# Designing a minibinder against an isochorismatase-like protein

The target is an isochorismatase-like domain-containing protein from Darwinula stevensoni.

Target sequence: MARKYALLVIDMQHRFRGMAESMGIIPRVVKLVKHCHEMGVPVVFTQHHDVRGSGSKVLEWWNDPIIKGSEDWELLPEMKEVLDPEKDIRIQEKTKYDSFFKTELEEELRSLGVNAVVVVGAMTNLCCETTARSAFCRDFDVVFLEDGNATMDAKYHEATLLNLGVGFAKIMTAAECENIFQ

Starting binder sequence: MSKFYRLFLENQLSELRDFLLKNRGDAEKQRAAYEKLRAIFKNYLGDDFPEAERRLNAVYRKYGDV

Here is the predicted structure of the unmutated complex.
Amino acid sequence: MARKYALLVIDMQHRFRGMAESMGIIPRVVKLVKHCHEMGVPVVFTQHHDVRGSGSKVLEWWNDPIIKGSEDWELLPEMKEVLDPEKDIRIQEKTKYDSFFKTELEEELRSLGVNAVVVVGAMTNLCCETTARSAFCRDFDVVFLEDGNATMDAKYHEATLLNLGVGFAKIMTAAECENIFQ
Amino acid sequence: MSKFYRLFLENQLSELRDFLLKNRGDAEKQRAAYEKLRAIFKNYLGDDFPEAERRLNAVYRKYGDV
């Protein structure tokens, strides 16, 4: 079966700007989104939020909610600039690290005939890693970009790459990834 | 400062310390790393920047070639 990819741009929101900048991923993600548009590859943007009183362990753990509609919740300006409101998919009901959990993500991907995902965004070892593992368990092929994801510390980042590469995902650079869409 | 921002700050300072130690003898490379991180802290940490800057400067003084 030929692979049909979608790009998953995970939680590129104001709350995560510091680590996105520290690891230099913003311009790489912008370039890759534009390339996906040119190649007819579906692009998905996720946005995490928290609901006070929901009992979420993510909210409990961090005790610093991202409120839907707040500045922290909004996509980074660079993402808004490249987002195509007519073609791109937005997953805005995400409340856990796993972008699939109680969202329309799987249904959206299946309806497009997607069987492979490329993961970029924030944070490497939390939302990005959890989404990658969940995609694998749902029988998607997974590509995880070593220079398209960011987190608080390089050690967390490298640990995720090591573990995902063993049994979940093909680890690539963004430059290598541009060559897989045909 | 929330747990989220505190962990970001602490992890970035630890990473800078390791970078400074690895790059003994290259003060220009050390300074570039310091200035990049300082700019990120200033733009990202808001009202917590004065504390973050004090800790950043302490790391730079202790482990850098300055």

Every structure and binding outcome described here is computed rather than measured.

## Asparagine 11 to serine

With this substitution in its first helix, the binder is predicted to bind more tightly. Asn11 lies against the target's Met152, Asp153 and Tyr156, hydrogen-bonding to the tyrosine. The shorter serine concentrates on Asp153, where its hydroxyl plausibly suits the carboxylate. We keep Ser11.

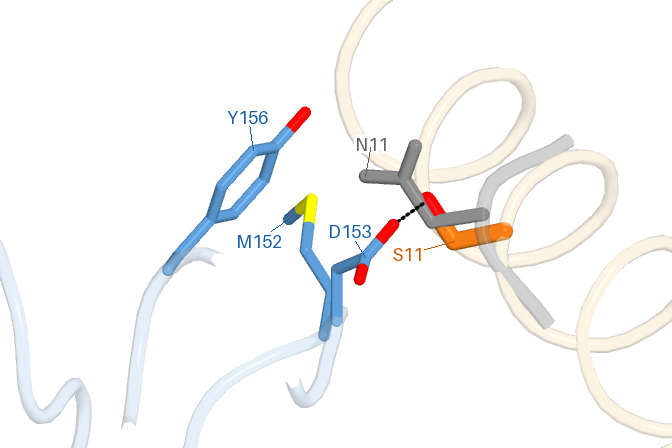
Asparagine 11 to serine, with the old side chain gray, the new one orange, and target residues Met152, Asp153 and Tyr156 blue. Only one of the repeated predictions is pictured each time, with dashes for its possible hydrogen bonds; the description keeps to bonds found in a majority of the models.

## Phenylalanine 4 to methionine, glutamate 15 to glutamine, alanine 27 to proline

Predicted binding tightens again. The binder's Met4 keeps phenylalanine's greasy target partners Phe16, Met19, Trp62 and Met123, but gives up Arg15 and Met152. Gln15 preserves a hydrogen bond to the target's Ala154 backbone while removing a negative charge beside Asp153, which may relieve repulsion. Position 27, in the second helix, has no lasting target contact. We cannot divide the credit, and all three go forward.

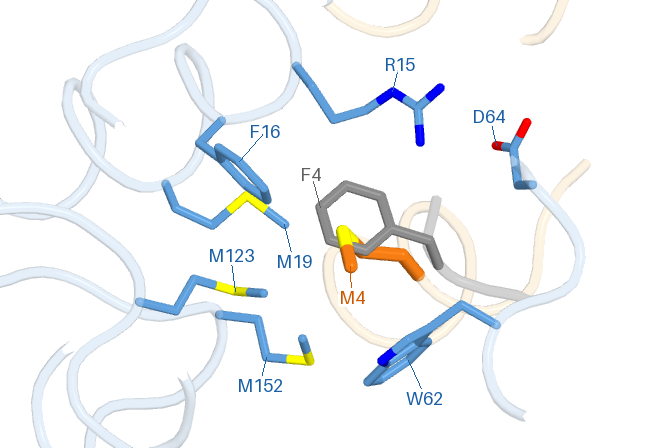
Phenylalanine 4 to methionine, with target residues including Phe16, Met19, Trp62 and Met123.

## Methionine 4 to phenylalanine, tyrosine 5 to lysine, glutamine 15 to glutamate

This variant is predicted to bind far more weakly than the best design so far. Phe4 trades the target's Met19 for Met152, Lys5 loses tyrosine's contact with the target's Arg15, and Glu15 again puts negative charge beside Asp153. Like charges may be costly at both polar sites. We keep none of these substitutions.

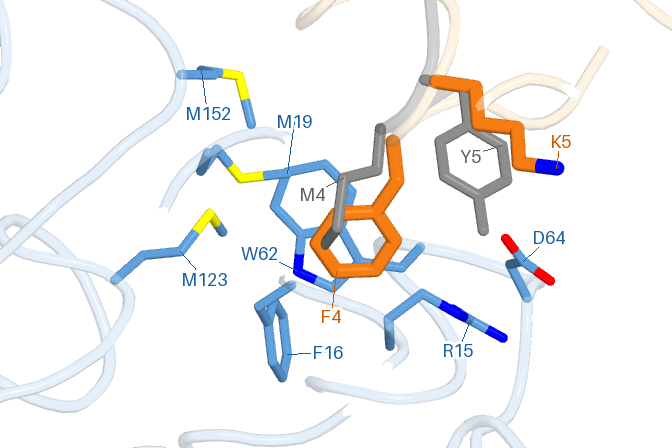
Methionine 4 to phenylalanine and tyrosine 5 to lysine, with target residues including Arg15, Met19 and Met152.

## Methionine 4 to asparagine, leucine 7 to arginine, isoleucine 40 to threonine

Much weaker binding is predicted, with no reliable placement of the binder. Met4 and Leu7 both ordinarily touch the target's Trp62, while Ile40, in the second helix, rests on Glu21 and Ser22. All three become more polar, probably sacrificing hydrophobic packing.

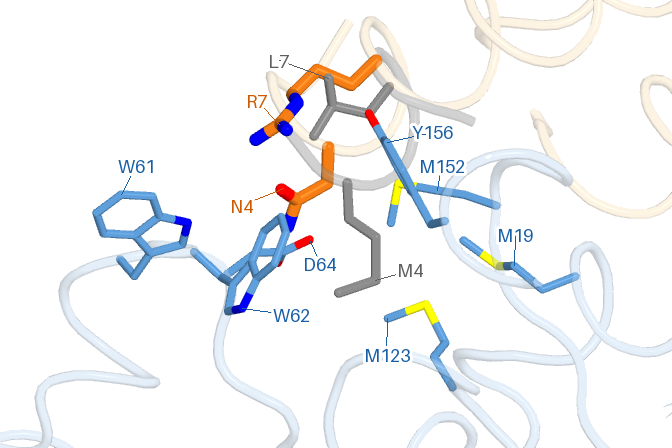
Methionine 4 to asparagine and leucine 7 to arginine, laid onto the earlier pose, with target Met19, Trp62, Met123 and Met152.

## Leucine 7 to glutamate, glutamine 15 to glutamate, alanine 52 to valine

Here too, predicted binding is far weaker and the pose uncertain. One new carboxylate replaces the leucine touching the target's Trp62 and Met152, and the other would sit near Asp153. Either could be unfavorable. The binder's Ala52, in the third helix, has no regular target partner to lose.

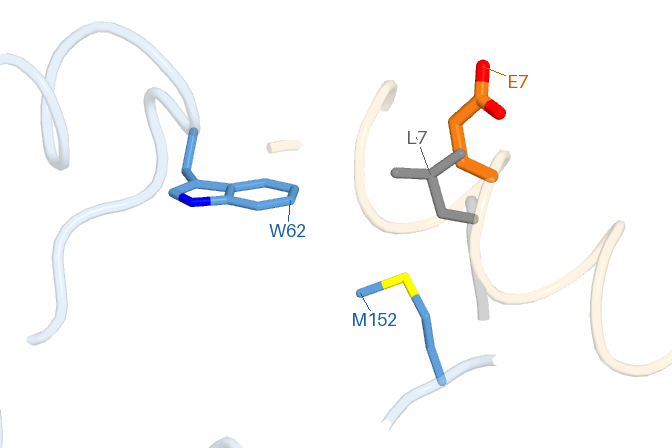
Leucine 7 to glutamate, laid onto the earlier pose, with target Trp62 and Met152.

## Leucine 7 to methionine

On its own, this substitution is predicted to weaken binding. Methionine retains the target's Trp62 and Met152 and also reaches Tyr156. Elsewhere, the binder's Tyr44 loses its hold on the target's Arg15, while Tyr5 gains a hydrogen bond to that residue's backbone. This rearrangement may matter more than the local fit. Leu7 stays for now.

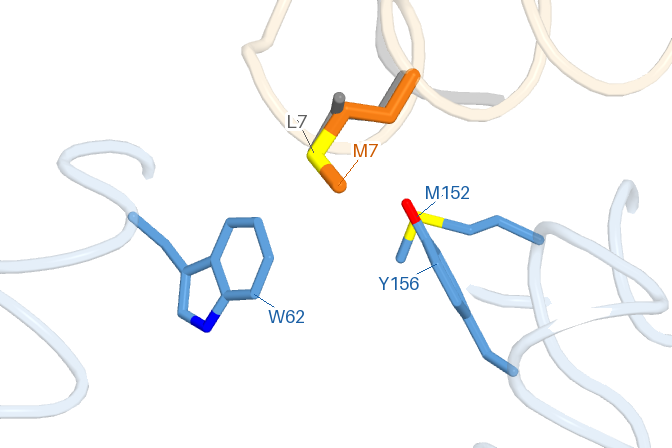
Leucine 7 to methionine, with target Trp62, Met152 and Tyr156.

## Leucine 7 to tyrosine, phenylalanine 8 to lysine, lysine 36 to glutamine

The variant is predicted to bind much more weakly, without a dependable pose. The binder's Phe8 normally covers the target's Gly18, Met19, Ser22 and Met152, a surface probably ill suited to lysine's charge. Tyr7 adds bulk next door, whereas the replaced Lys36 only grazes the target.

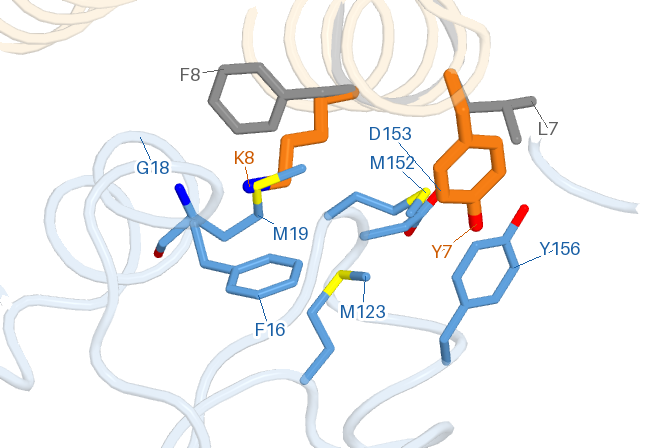
Phenylalanine 8 to lysine and leucine 7 to tyrosine, laid onto the earlier pose, with target residues including Gly18, Met19 and Met152.

## Methionine 4 to phenylalanine, phenylalanine 8 to tyrosine, tyrosine 44 to tryptophan

Predicted binding is essentially unchanged. Phe4 keeps methionine's partners and adds the target's Arg15 and Asp64. Tyr8 hydrogen-bonds to the backbone of Gly18 and Met19, and Trp44, in the second helix, moves tyrosine's backbone hydrogen bond from Arg15 to His14. Meanwhile, the binder's Ser11 loses its bond to Asp153, so gains and losses may cancel. We stay with the best design so far.

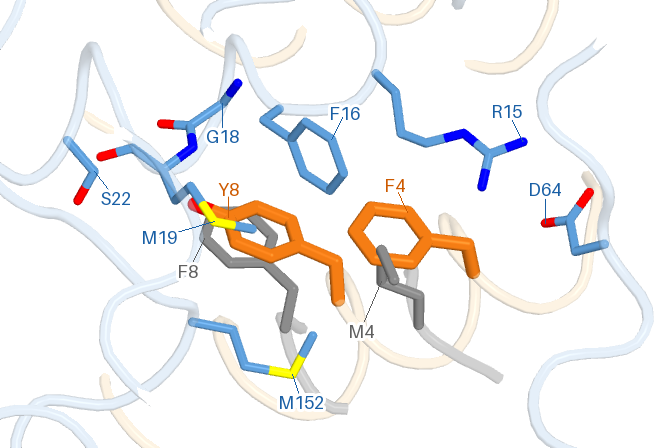
Methionine 4 to phenylalanine and phenylalanine 8 to tyrosine, with target residues including Arg15, Gly18, Met19 and Asp64.

## Glycine 64 to alanine

Adding this methyl group gives weaker predicted binding. Neither residue, in a loop near the binder's end, steadily touches the target. The binder's Tyr44 loses packing against the target's Arg15 and Met19, but the contacts do not explain why. Glycine stays.

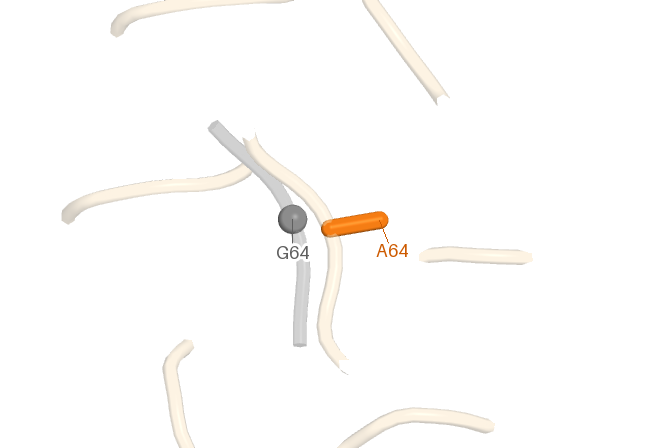
Glycine 64 to alanine, with no target residue close enough to draw.

## Serine 2 to arginine, glutamine 12 to valine, isoleucine 40 to valine

Together these are predicted to weaken binding greatly. Ser2, just before the first helix, hydrogen-bonds to the target's Asp64. Arginine forms salt bridges with Asp64 and Asp72, but approaches the positive Arg15. Val12 cannot make glutamine's hydrogen bond to the Met152 backbone, and Val40 only brushes the target. The binder's Gln15 also loses its bond to Ala154. The salt bridges apparently cannot compensate.

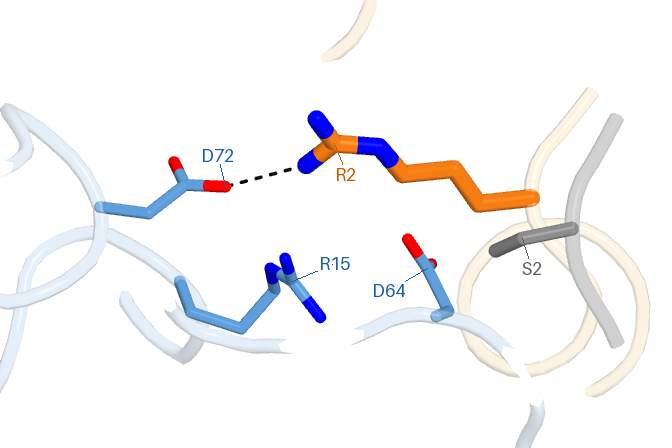
Serine 2 to arginine, with target Arg15, Asp64 and Asp72.

## Leucine 7 to isoleucine, phenylalanine 8 to lysine, glutamine 12 to asparagine

Again we see far weaker predicted binding and no trustworthy pose. Lysine once more replaces the binder's ring at position 8, making it a suspect. However, Ile7 also changes the shape presented to the target's Trp62, and Asn12 may be too short to reach the Met152 backbone.

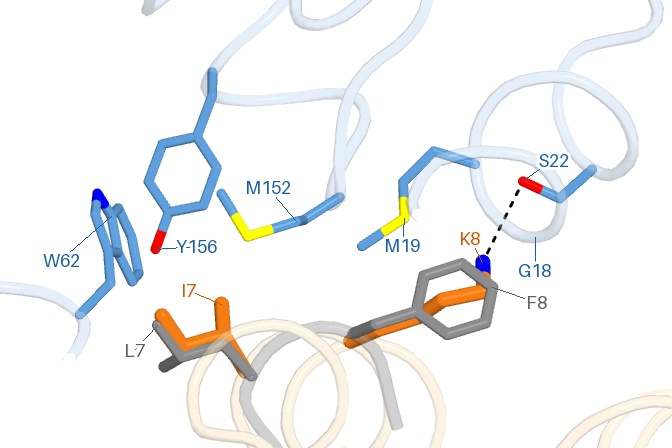
Phenylalanine 8 to lysine and leucine 7 to isoleucine, laid onto the earlier pose, with target residues including Met19, Trp62 and Met152.

## Leucine 7 to methionine, leucine 45 to tyrosine, alanine 52 to valine

This combination is predicted to bind more tightly. Met7 touches the target's Trp62 and Met152, as leucine does, and this time the binder's Tyr44 keeps Arg15, though it loses Met19. Positions 45 and 52 have no persistent target contacts before or after. Since Met7 alone fares worse, one or both presumably help indirectly, in a way the contacts do not reveal. All three go forward.

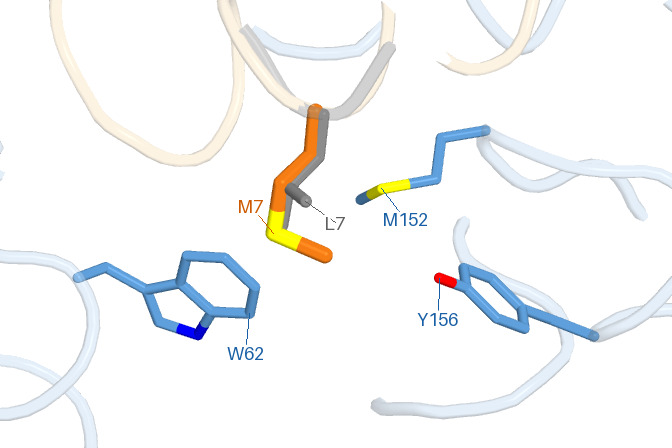
Leucine 7 to methionine, with target Trp62, Met152 and Tyr156.

## Tyrosine 44 to aspartate

Compared with the new best design so far, this variant is predicted to bind more weakly. The binder's Tyr44 lies across the target's Arg15, Arg17 and Gly18 and hydrogen-bonds to the Arg15 backbone. Aspartate makes only a backbone hydrogen bond to Gly18, with no salt bridge to either arginine. A broad ring seems more useful here than opposite charge, so tyrosine stays.

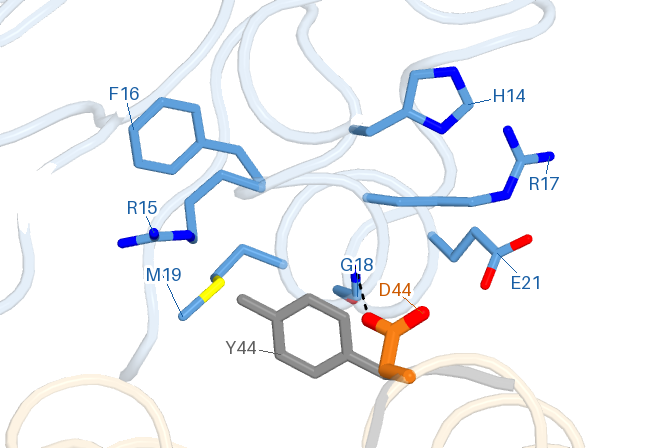
Tyrosine 44 to aspartate, with target residues including Arg15, Arg17 and Gly18.

## Methionine 7 to aspartate, lysine 36 to serine, tyrosine 44 to histidine

Predicted binding drops sharply. Asp7 keeps the target's Met152 but loses Trp62, and Ser36 gives up lysine's faint contact with Glu21 and Ser22. His44 engages only Gly18, suggesting that its smaller ring cannot span the arginines. None is kept.

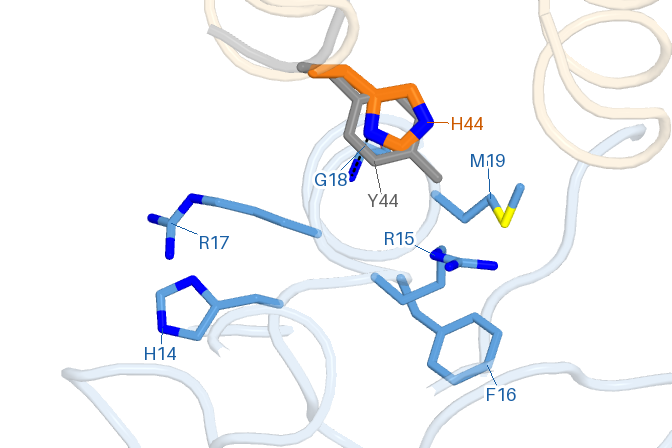
Tyrosine 44 to histidine, with target residues including Arg15, Arg17 and Gly18.

## Methionine 4 to leucine, tyrosine 5 to phenylalanine, phenylalanine 8 to methionine

These substitutions are predicted to bind far more weakly, leaving the binder's placement unresolved. Leu4 introduces a branch where methionine meets the target's Phe16 and Trp62, Phe5 removes a hydroxyl near Arg15, and Met8 removes the ring over Gly18 and Met19. All are hydrophobic, so greasiness alone appears insufficient.

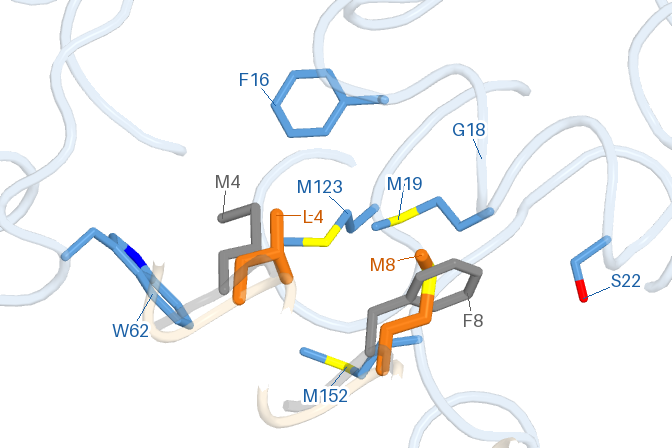
Methionine 4 to leucine and phenylalanine 8 to methionine, laid onto the earlier pose, with target residues including Phe16, Gly18, Met19 and Trp62.

## What this target wants

The best design overall carries Met4, Met7, Ser11, Gln15, Pro27, Tyr45 and Val52. It has a confidently modelled interface and is predicted to bind far more tightly than the starting binder.

Final binder sequence: MSKMYRMFLESQLSQLRDFLLKNRGDPEKQRAAYEKLRAIFKNYYGDDFPEVERRLNAVYRKYGDV

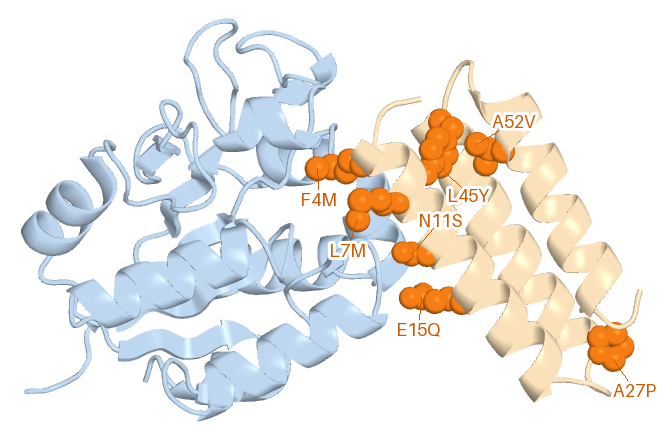
The final complex, with the target pale blue, the binder pale orange, and side chains that differ from the start as orange spheres.

The predictions favor a hydrophobic face on the binder's first helix, set against the target's Phe16, Met19, Trp62, Met123 and Met152. That means methionine or possibly phenylalanine at position 4, leucine or methionine at 7 depending on the surrounding sequence, and an aromatic ring at 8.

Around this face, they favor neutral hydrogen-bonding side chains: Ser2 for the target's Asp64, Ser11 for Asp153, and Gln12 and Gln15 for the backbone of Met152 and Ala154. The binder's Tyr5 and a large aromatic at 44 cover the target's Arg15 region, while Ile40 rests on Glu21 and Ser22.

They argue against charge at binder positions 7 and 8, glutamate at 15, and a small side chain at 44. Most of these preferences come from combined substitutions, so they are firmer as a pattern than at any single position.